Redesigning a Minibinder Against a Phage Related Protein

The target was a phage related protein from Pseudomonadota, or possibly one domain of it.

Target sequence: MTGGKYDDYLEQRGRLIILQQLACEFNGHMHEERIQGILDRYLISRSIEWVRTQLRKLSELGAVKLQQDGGKLIAGLTRVGRDHIERRSPLDGVAWPDDEA

Starting binder sequence: GPPLKPFQLIAIDEDGEEEVLAEVLIPEDENLSLEQLRFFHQHAKDFAKIEKEPLTLRLVDLKTGYSAEVKSNGPTLVIFDKNGNKIAELKLNQ

This is the structural model for those sequences.
């Protein structure tokens, strides 16, 4: 029971972390393997296939734009994604930023 | 990439009932940073809201048996040896 809710939590939190980390990149882009490594640092240890699933979901929401480089995904932050992390517009299935700036 | 060692993440409710939530993979040559430990505490707080009850998260190093625990409703991380003896504690921000 608890494991399914925790998996959903990890997906929603992982999606937020991806957007936040993309916003920290100078050009707003990041390869999937670096994204996986960042998520590992946040104790979200999942396969590259799981990471790709999150990236595709974020793309469906309009929060990232995806490119391929040698069969690997590169994610770029969009204005929609930035609006979410700056608390201007919620995205379904993405955790809300906790900060009260 | 660097070799990864597995940790087991366990949720413990107020009645002491335990459930394994996930396996966490951490690079073998890295210690968890203070930032990662604060995020571990954030997991406990977030998941307690989802479960609508206070809980403890325990992260167990499967190789050594050492573990770290955080409570969703308290500021302290406690480290235990393989025998369950408290060997350290850290005060984290809530």
């Amino acid at each position: 029971m608890t494991g399914g809710k925790y998996d959903d939590y990890l997906e929603q939190r992982g999606r937020l972390i991806i957007l936040q980390q993309l916003a920290c990149e100078f050009n707003g882009h990041m390869h999937e393997e670096r994204i996986q490594g960042i998520l590992d640092r946040y104790l979200i240890s999942r396969s590259i296939e799981w990471v790709r699933t999150q990236l595709r979901k974020l793309s469906e929401l309009g929060a990232v734009k995806l490119q391929q480089d040698g069969g690997k995904l590169i994610a770029g932050l969009t204005r929609v994604g930035r609006d979410h992390i700056e608390r201007r517009s919620p995205l379904d299935g993405v955790a809300w930023p906790d900060d009260e700036a | 990439g660097p070799p990864l060692k597995p940790f087991q993440l366990i949720a413990i409710d107020e009645d002491g009932e335990e459930e394994v939530l996930a396996e966490v993979l951490i690079p073998e040559d890295e210690n968890l940073s203070l930032e990662q430990l604060r995020f571990f505490h954030q997991h406990a707080k977030d998941f307690a809201k989802i479960e609508k009850e206070p809980l403890t998260l325990r992260l167990v190093d499967l190789k050594t048996g050492y573990s770290a625990e955080v409570k969703s409703n308290g500021p302290t991380l406690v480290i235990f040896d393989k025998n369950g003896n408290k060997i350290a504690e850290l005060k984290l921000n809530q």

All structures were predicted, and every effect on binding was computed from those models rather than measured.

The first mutant combined p.Glu19Leu and p.Leu21Gly on the binder's second strand, and was predicted to weaken binding relative to the starting design. Glu19 had hydrogen-bonded to target Thr2 and the backbone of target Thr2 and Gly3, while Leu21 had rested against target Thr2 and Tyr6. A leucine side chain cannot form such bonds, and glycine has none to pack, but the mutant could not be placed reliably on the target, so its contacts were unknown. The starting design remained the incumbent, the best design so far and the parent of the next mutant.

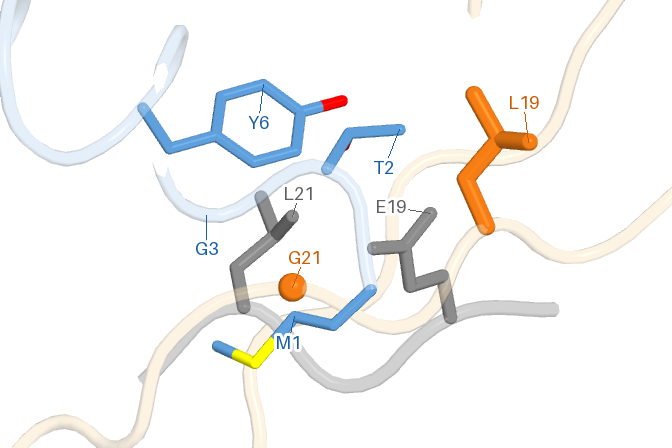
The edits p.Glu19Leu and p.Leu21Gly beside target Thr2, Gly3 and Tyr6, with old side chains gray, new ones orange and target residues blue. Dashes in these pictures mark polar contacts in a single prediction; the text counts only contacts that most of the models share.

The pair p.Leu25Glu and p.Phe39Leu was expected to reduce affinity. On the second strand, Leu25 had packed against target Ser45 and made a backbone hydrogen bond to it, whereas glutamate only grazed it. On the binder's first helix, Phe39 had reached target Arg13, Ile17 and Tyr42, whereas leucine met Tyr42 and Leu43. Either change could have been responsible, and the incumbent stood.

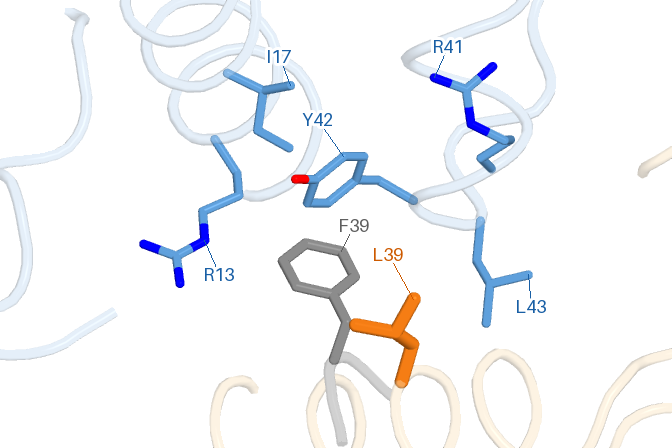
The edit p.Phe39Leu near target Arg13, Ile17, Tyr42 and Leu43.

Introducing p.Leu21Val with p.Phe47Trp was predicted to impair binding, and neither was kept. Phe47, on the binder's helix, had lain against target Thr2, Lys5 and Tyr6, sharing this patch with binder Leu21. A shorter, branched valine and a bulkier tryptophan may have fitted it poorly, although no dependable model of the complex emerged to show how.

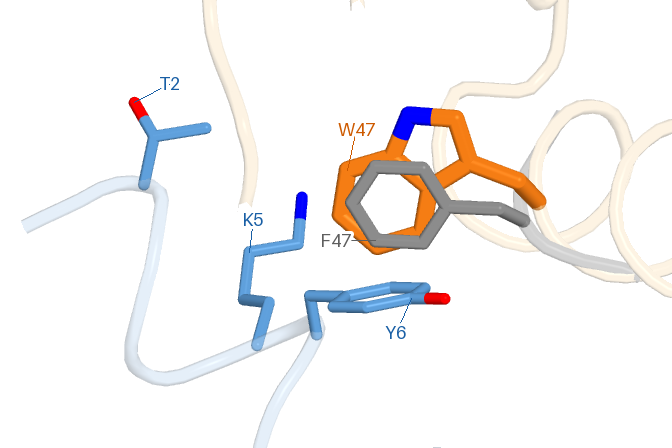
The edit p.Phe47Trp beside target Thr2, Lys5 and Tyr6.

A mutant carrying p.Phe39Leu and p.Leu57Phe was predicted to boost binding and became the incumbent. Leu57, on the binder's third strand, had made no consistent contact, but phenylalanine reached target Tyr6. Leu39 retained packing only with target Tyr42, and binder His43 lost its hydrogen bond to target Tyr6. The new aromatic contact plausibly outweighed these losses, though the edits were not tested separately.

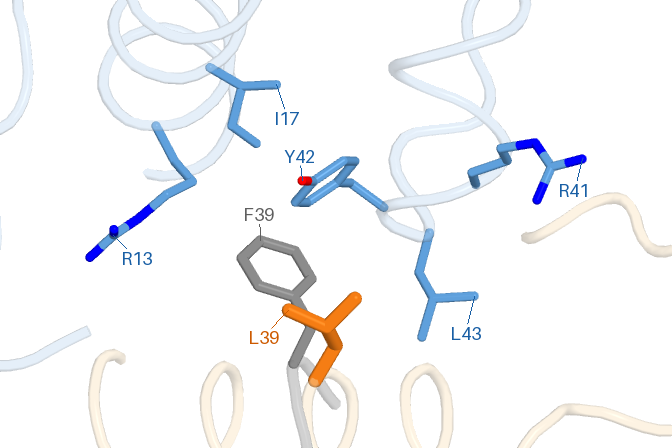
The edit p.Phe39Leu with target Arg13, Ile17, Arg41 and Tyr42.

Next came p.Leu4Lys and p.Leu32Phe, which together were expected to enhance affinity and were carried forward. On the binder's first strand, Leu4 had lacked a steady partner, whereas the long, positively charged lysine formed a salt bridge with target Asp40. In a binder loop, Leu32 had only brushed target Leu43, and the larger phenylalanine packed against it. Both edits added a chemically well-matched contact, so either could have contributed.

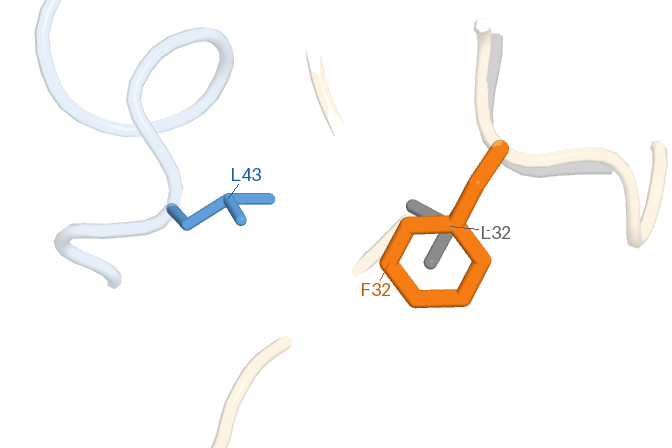
The edit p.Leu32Phe beside target Leu43.

Together, p.Gln36Asp and p.Phe47Leu were predicted to diminish binding sharply and were discarded. On the binder's helix, Asp36 still touched target Leu43 but lost the hydrogen bond from glutamine to the backbone of target Arg41, probably because aspartate is shorter and has no side-chain donor. Leu47 kept target Lys5 and Tyr6 but no longer reached Thr2. Packing around target Leu43 also rearranged, and binder Leu25 lost its backbone bond to target Ser45, so the disturbance extended beyond the edited helix.

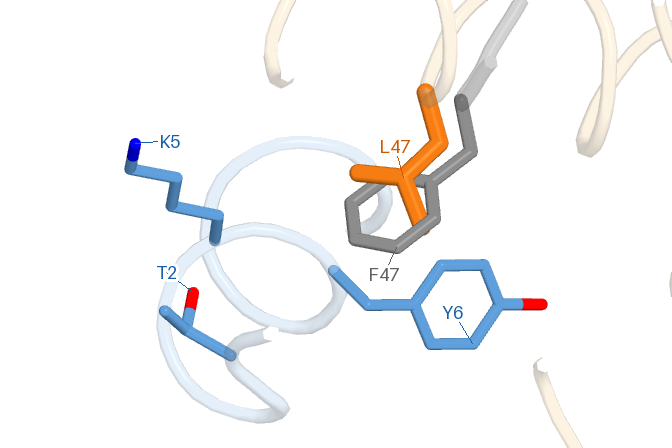
The edit p.Phe47Leu beside target Thr2, Lys5 and Tyr6.

The second-strand edits p.Leu21Asn and p.Leu25Thr were predicted to weaken binding, leaving the incumbent in place. Thr25 preserved the backbone bond to target Ser45 and added hydrogen bonds to target Asp40 and Ser45. The polar Asn21, however, gave up leucine's packing against target Thr2 and Tyr6, and binder Leu9 and Glu19 lost contacts in the same patch. The added hydrogen bonds apparently did not make up for the lost packing.

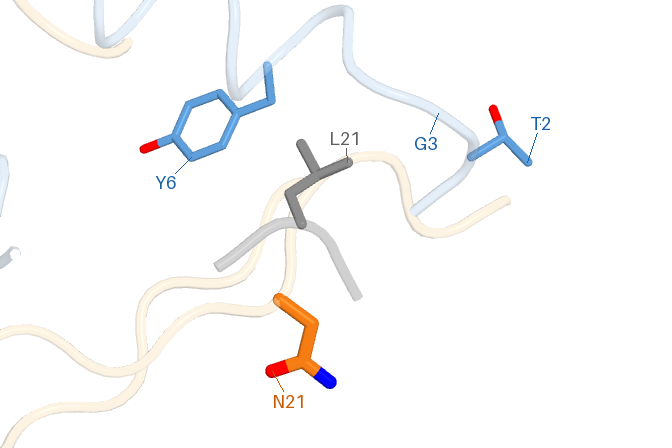
The edit p.Leu21Asn near target Thr2, Gly3 and Tyr6.

With p.Phe32Leu and p.Phe47Leu, predicted binding was essentially unchanged, and the incumbent was retained. Leu32 again made only glancing contact with target Leu43, while Leu47 this time covered target Thr2, Lys5 and Tyr6, as phenylalanine had. Unless the edits offset each other, neither ring was essential. This suggested that binder Lys4 mattered more than Phe32 in their joint gain, and that p.Gln36Asp drove much of the earlier steep loss.

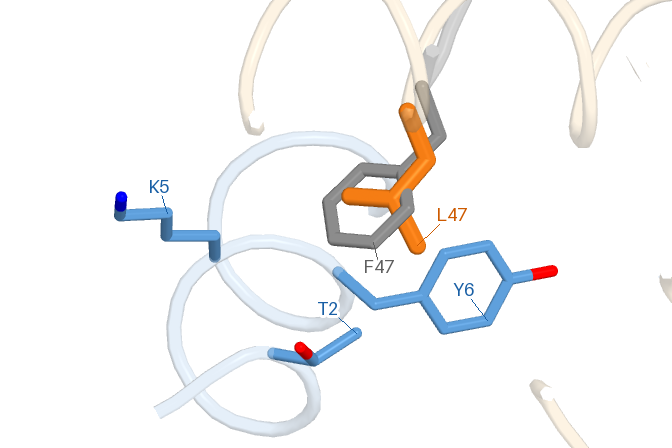
The edit p.Phe47Leu with target Thr2, Lys5 and Tyr6.

Combining p.Leu25Glu with p.Phe40Ile was expected to reduce affinity, and the mutant was set aside. Ile40, on the binder's helix, packed against target Leu43 more fully than phenylalanine had, but binder Phe32 and Gln36 lost their packing there. Glu25 again forfeited the backbone bond and packing with target Ser45. It also lay near target Asp40, so repulsion between like charges may have helped displace the strand.

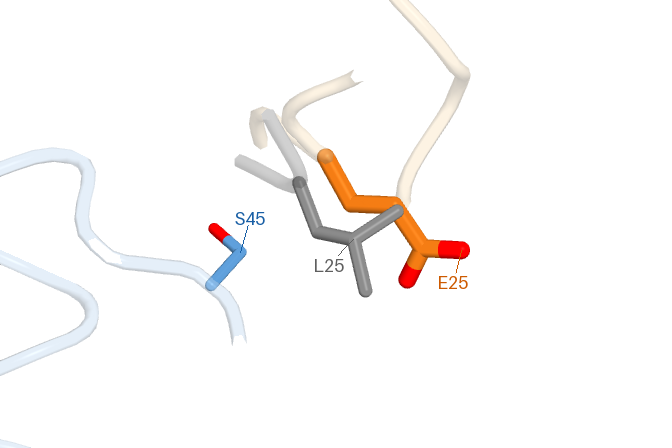
The edit p.Leu25Glu beside target Ser45.

The mutant bearing p.Glu19Asn and p.Val24Thr was predicted to impair binding severely and was not kept. Asn19 scarcely reached target Thr2, losing glutamate's hydrogen bonds to target Thr2 and Gly3. Further along the strand, Val24 had packed against target Leu43, whereas the similarly shaped but polar threonine merely skimmed target Ser45. Binder Ala22 and Leu25 also lost packing, suggesting that much of the strand had loosened from the target.

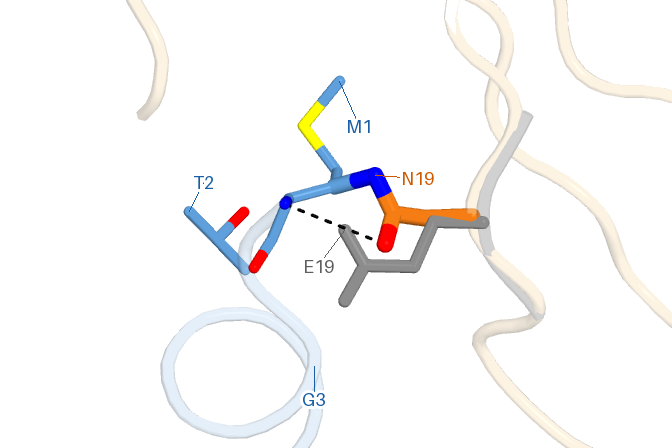
The edit p.Glu19Asn near target Met1, Thr2 and Gly3.

On the binder's helix, p.Asp46Asn and p.Phe47Lys were expected to reduce affinity greatly, so the incumbent stayed. Asp46 had packed against and hydrogen-bonded to target Tyr9 and formed a salt bridge with target Arg13. Asparagine removed that charge, while lysine put a positive charge where Phe47 had packed beside target Lys5. Repulsion and lost hydrophobic contact were plausible causes, but the modelled arrangement was too uncertain to confirm them.

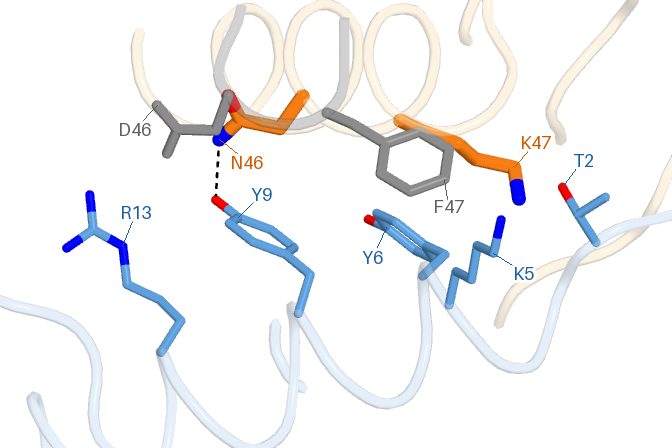
The edits p.Asp46Asn and p.Phe47Lys near target Lys5, Tyr6, Tyr9 and Arg13.

The edits p.His43Phe and p.Phe47Val were predicted to weaken binding substantially and were dropped. His43 had rested on target Tyr9, and phenylalanine extended this helix contact to target Arg13 and Ile44. The small Val47, however, retained only target Tyr6. The binder shifted as a whole, and its Leu9 and Glu19 lost contacts with target Tyr6 and Thr2, respectively. Adding bulk at one turn while removing it at the next may have tilted the helix.

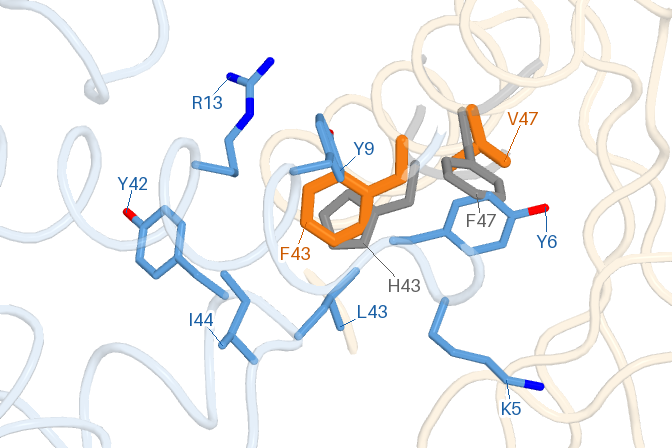
The edits p.His43Phe and p.Phe47Val among target Tyr6, Tyr9, Arg13 and Ile44.

Further along the helix, p.Ile50Val and p.Glu51Gly were predicted to diminish binding markedly, and the incumbent held. Val50 still packed against target Tyr9, but Gly51 abolished the salt bridge with target Lys5. Packing against target Tyr6 and Leu43 also thinned elsewhere. The lost charge pair was a likely contributor, perhaps compounded by glycine's tendency to destabilize helices.

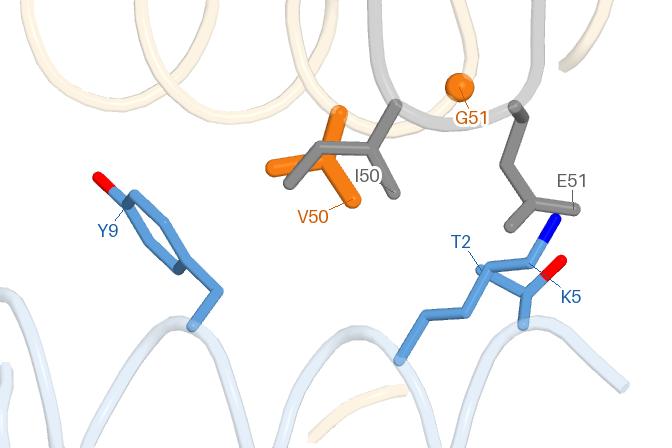
The edits p.Ile50Val and p.Glu51Gly beside target Thr2, Lys5 and Tyr9.

A mutant with p.Leu39Phe and p.Leu55Phe was predicted to impair binding and was rejected. Binder position 39 packed against target Tyr42 with either side chain, and loop position 55 made no lasting target contact before or after. Binder His43 even regained its hydrogen bond to target Tyr6. The contacts did not explain this result.

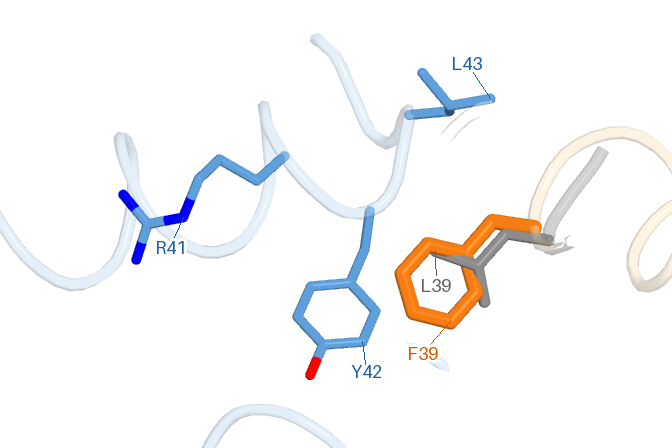
The edit p.Leu39Phe near target Arg41, Tyr42 and Leu43.

Pairing p.Leu21His with p.Phe57Pro was expected to reduce affinity steeply, and neither edit was retained. Both original side chains had packed against target Tyr6. Histidine is more polar than leucine, and proline both removes the aromatic ring and lacks the backbone amide hydrogen used in strand pairing. The fold may therefore have suffered along with the interface, but no trustworthy placement on the target was obtained.

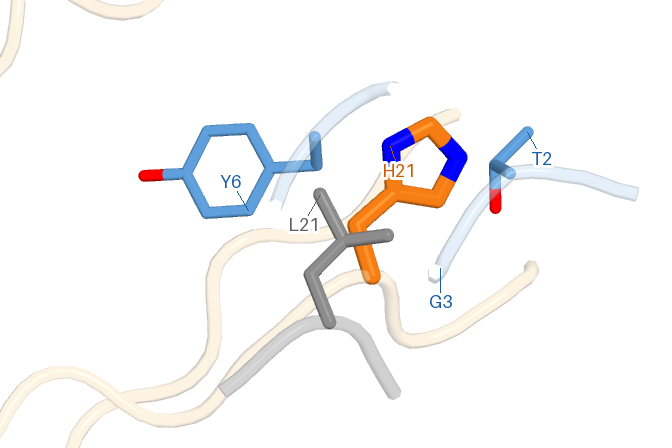
The edit p.Leu21His beside target Thr2, Gly3 and Tyr6.

The combination of p.Glu19Asp and p.Asp46Leu was predicted to strengthen binding and replaced the incumbent. The shorter Asp19 kept a hydrogen bond to target Thr2 but gave up glutamate's packing and its bonds to the target backbone. Leu46 still packed against target Tyr9, without the hydrogen bond to it or the salt bridge to target Arg13. Meanwhile, binder His43 gained hydrogen bonds to target Tyr9 and the backbone of target Tyr42, plus packing against target Leu43. A nonpolar neighbor for the Tyr9 ring and a better seated histidine may have outweighed the losses, though neither edit could be credited alone.

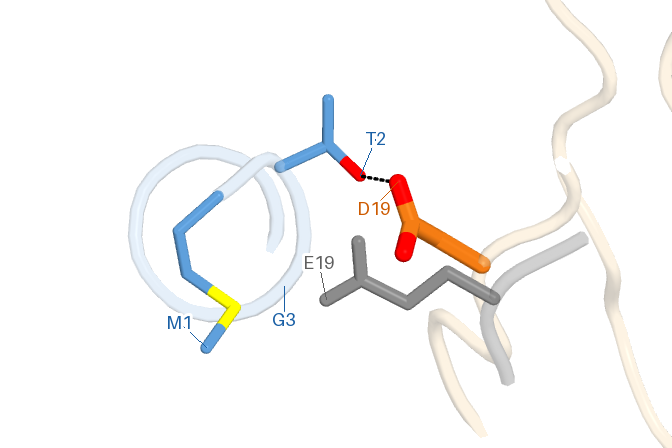
The edit p.Glu19Asp near target Met1, Thr2 and Gly3.

This mutant was the best design overall. It carried p.Leu4Lys, p.Glu19Asp, p.Leu32Phe, p.Phe39Leu, p.Asp46Leu and p.Leu57Phe, which together were predicted to improve binding greatly over the start, with a confidently modelled interface.

Final binder sequence: GPPKKPFQLIAIDEDGEEDVLAEVLIPEDENFSLEQLRLFHQHAKLFAKIEKEPLTFRLVDLKTGYSAEVKSNGPTLVIFDKNGNKIAELKLNQ

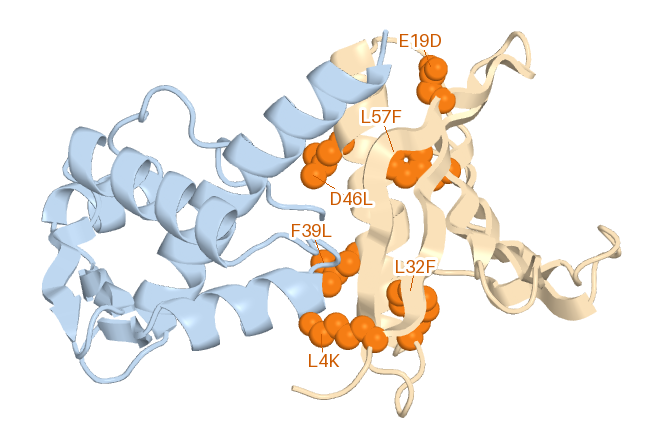
The final complex, with the target pale blue, the binder pale orange and side chains that differ from the start as orange spheres.

The predictions favored a binder that covered the target's helical Thr2, Lys5, Tyr6 and Tyr9 with sizeable nonpolar side chains: leucine at binder positions 21 and 46, phenylalanine at 57, isoleucine at 50, and phenylalanine or possibly leucine at 47. Binder Val24, Phe32 and Leu39 covered a second patch at target Tyr42 and Leu43, although the ring at 32 seemed dispensable, and binder His43 linked the two patches. Around this packing, the favored design placed Lys4 opposite target Asp40, Glu51 opposite target Lys5, an acidic residue at 19 beside target Thr2, and Gln36 against the backbone of target Arg41, while Leu25 held its backbone bond to target Ser45. A salt bridge to target Arg13 was not required.

Because edits came in pairs, the lessons for single positions remained inferences. The predictions disfavored mutants with small or polar residues at binder position 21, glutamate at 25, aspartate at 36, or valine, lysine or tryptophan at 47. They also counted against removing the acid at 19, making 24 polar, enlarging 43, or putting glycine at 51 or proline at 57, where an edit could cost both a target contact and the structure supporting it.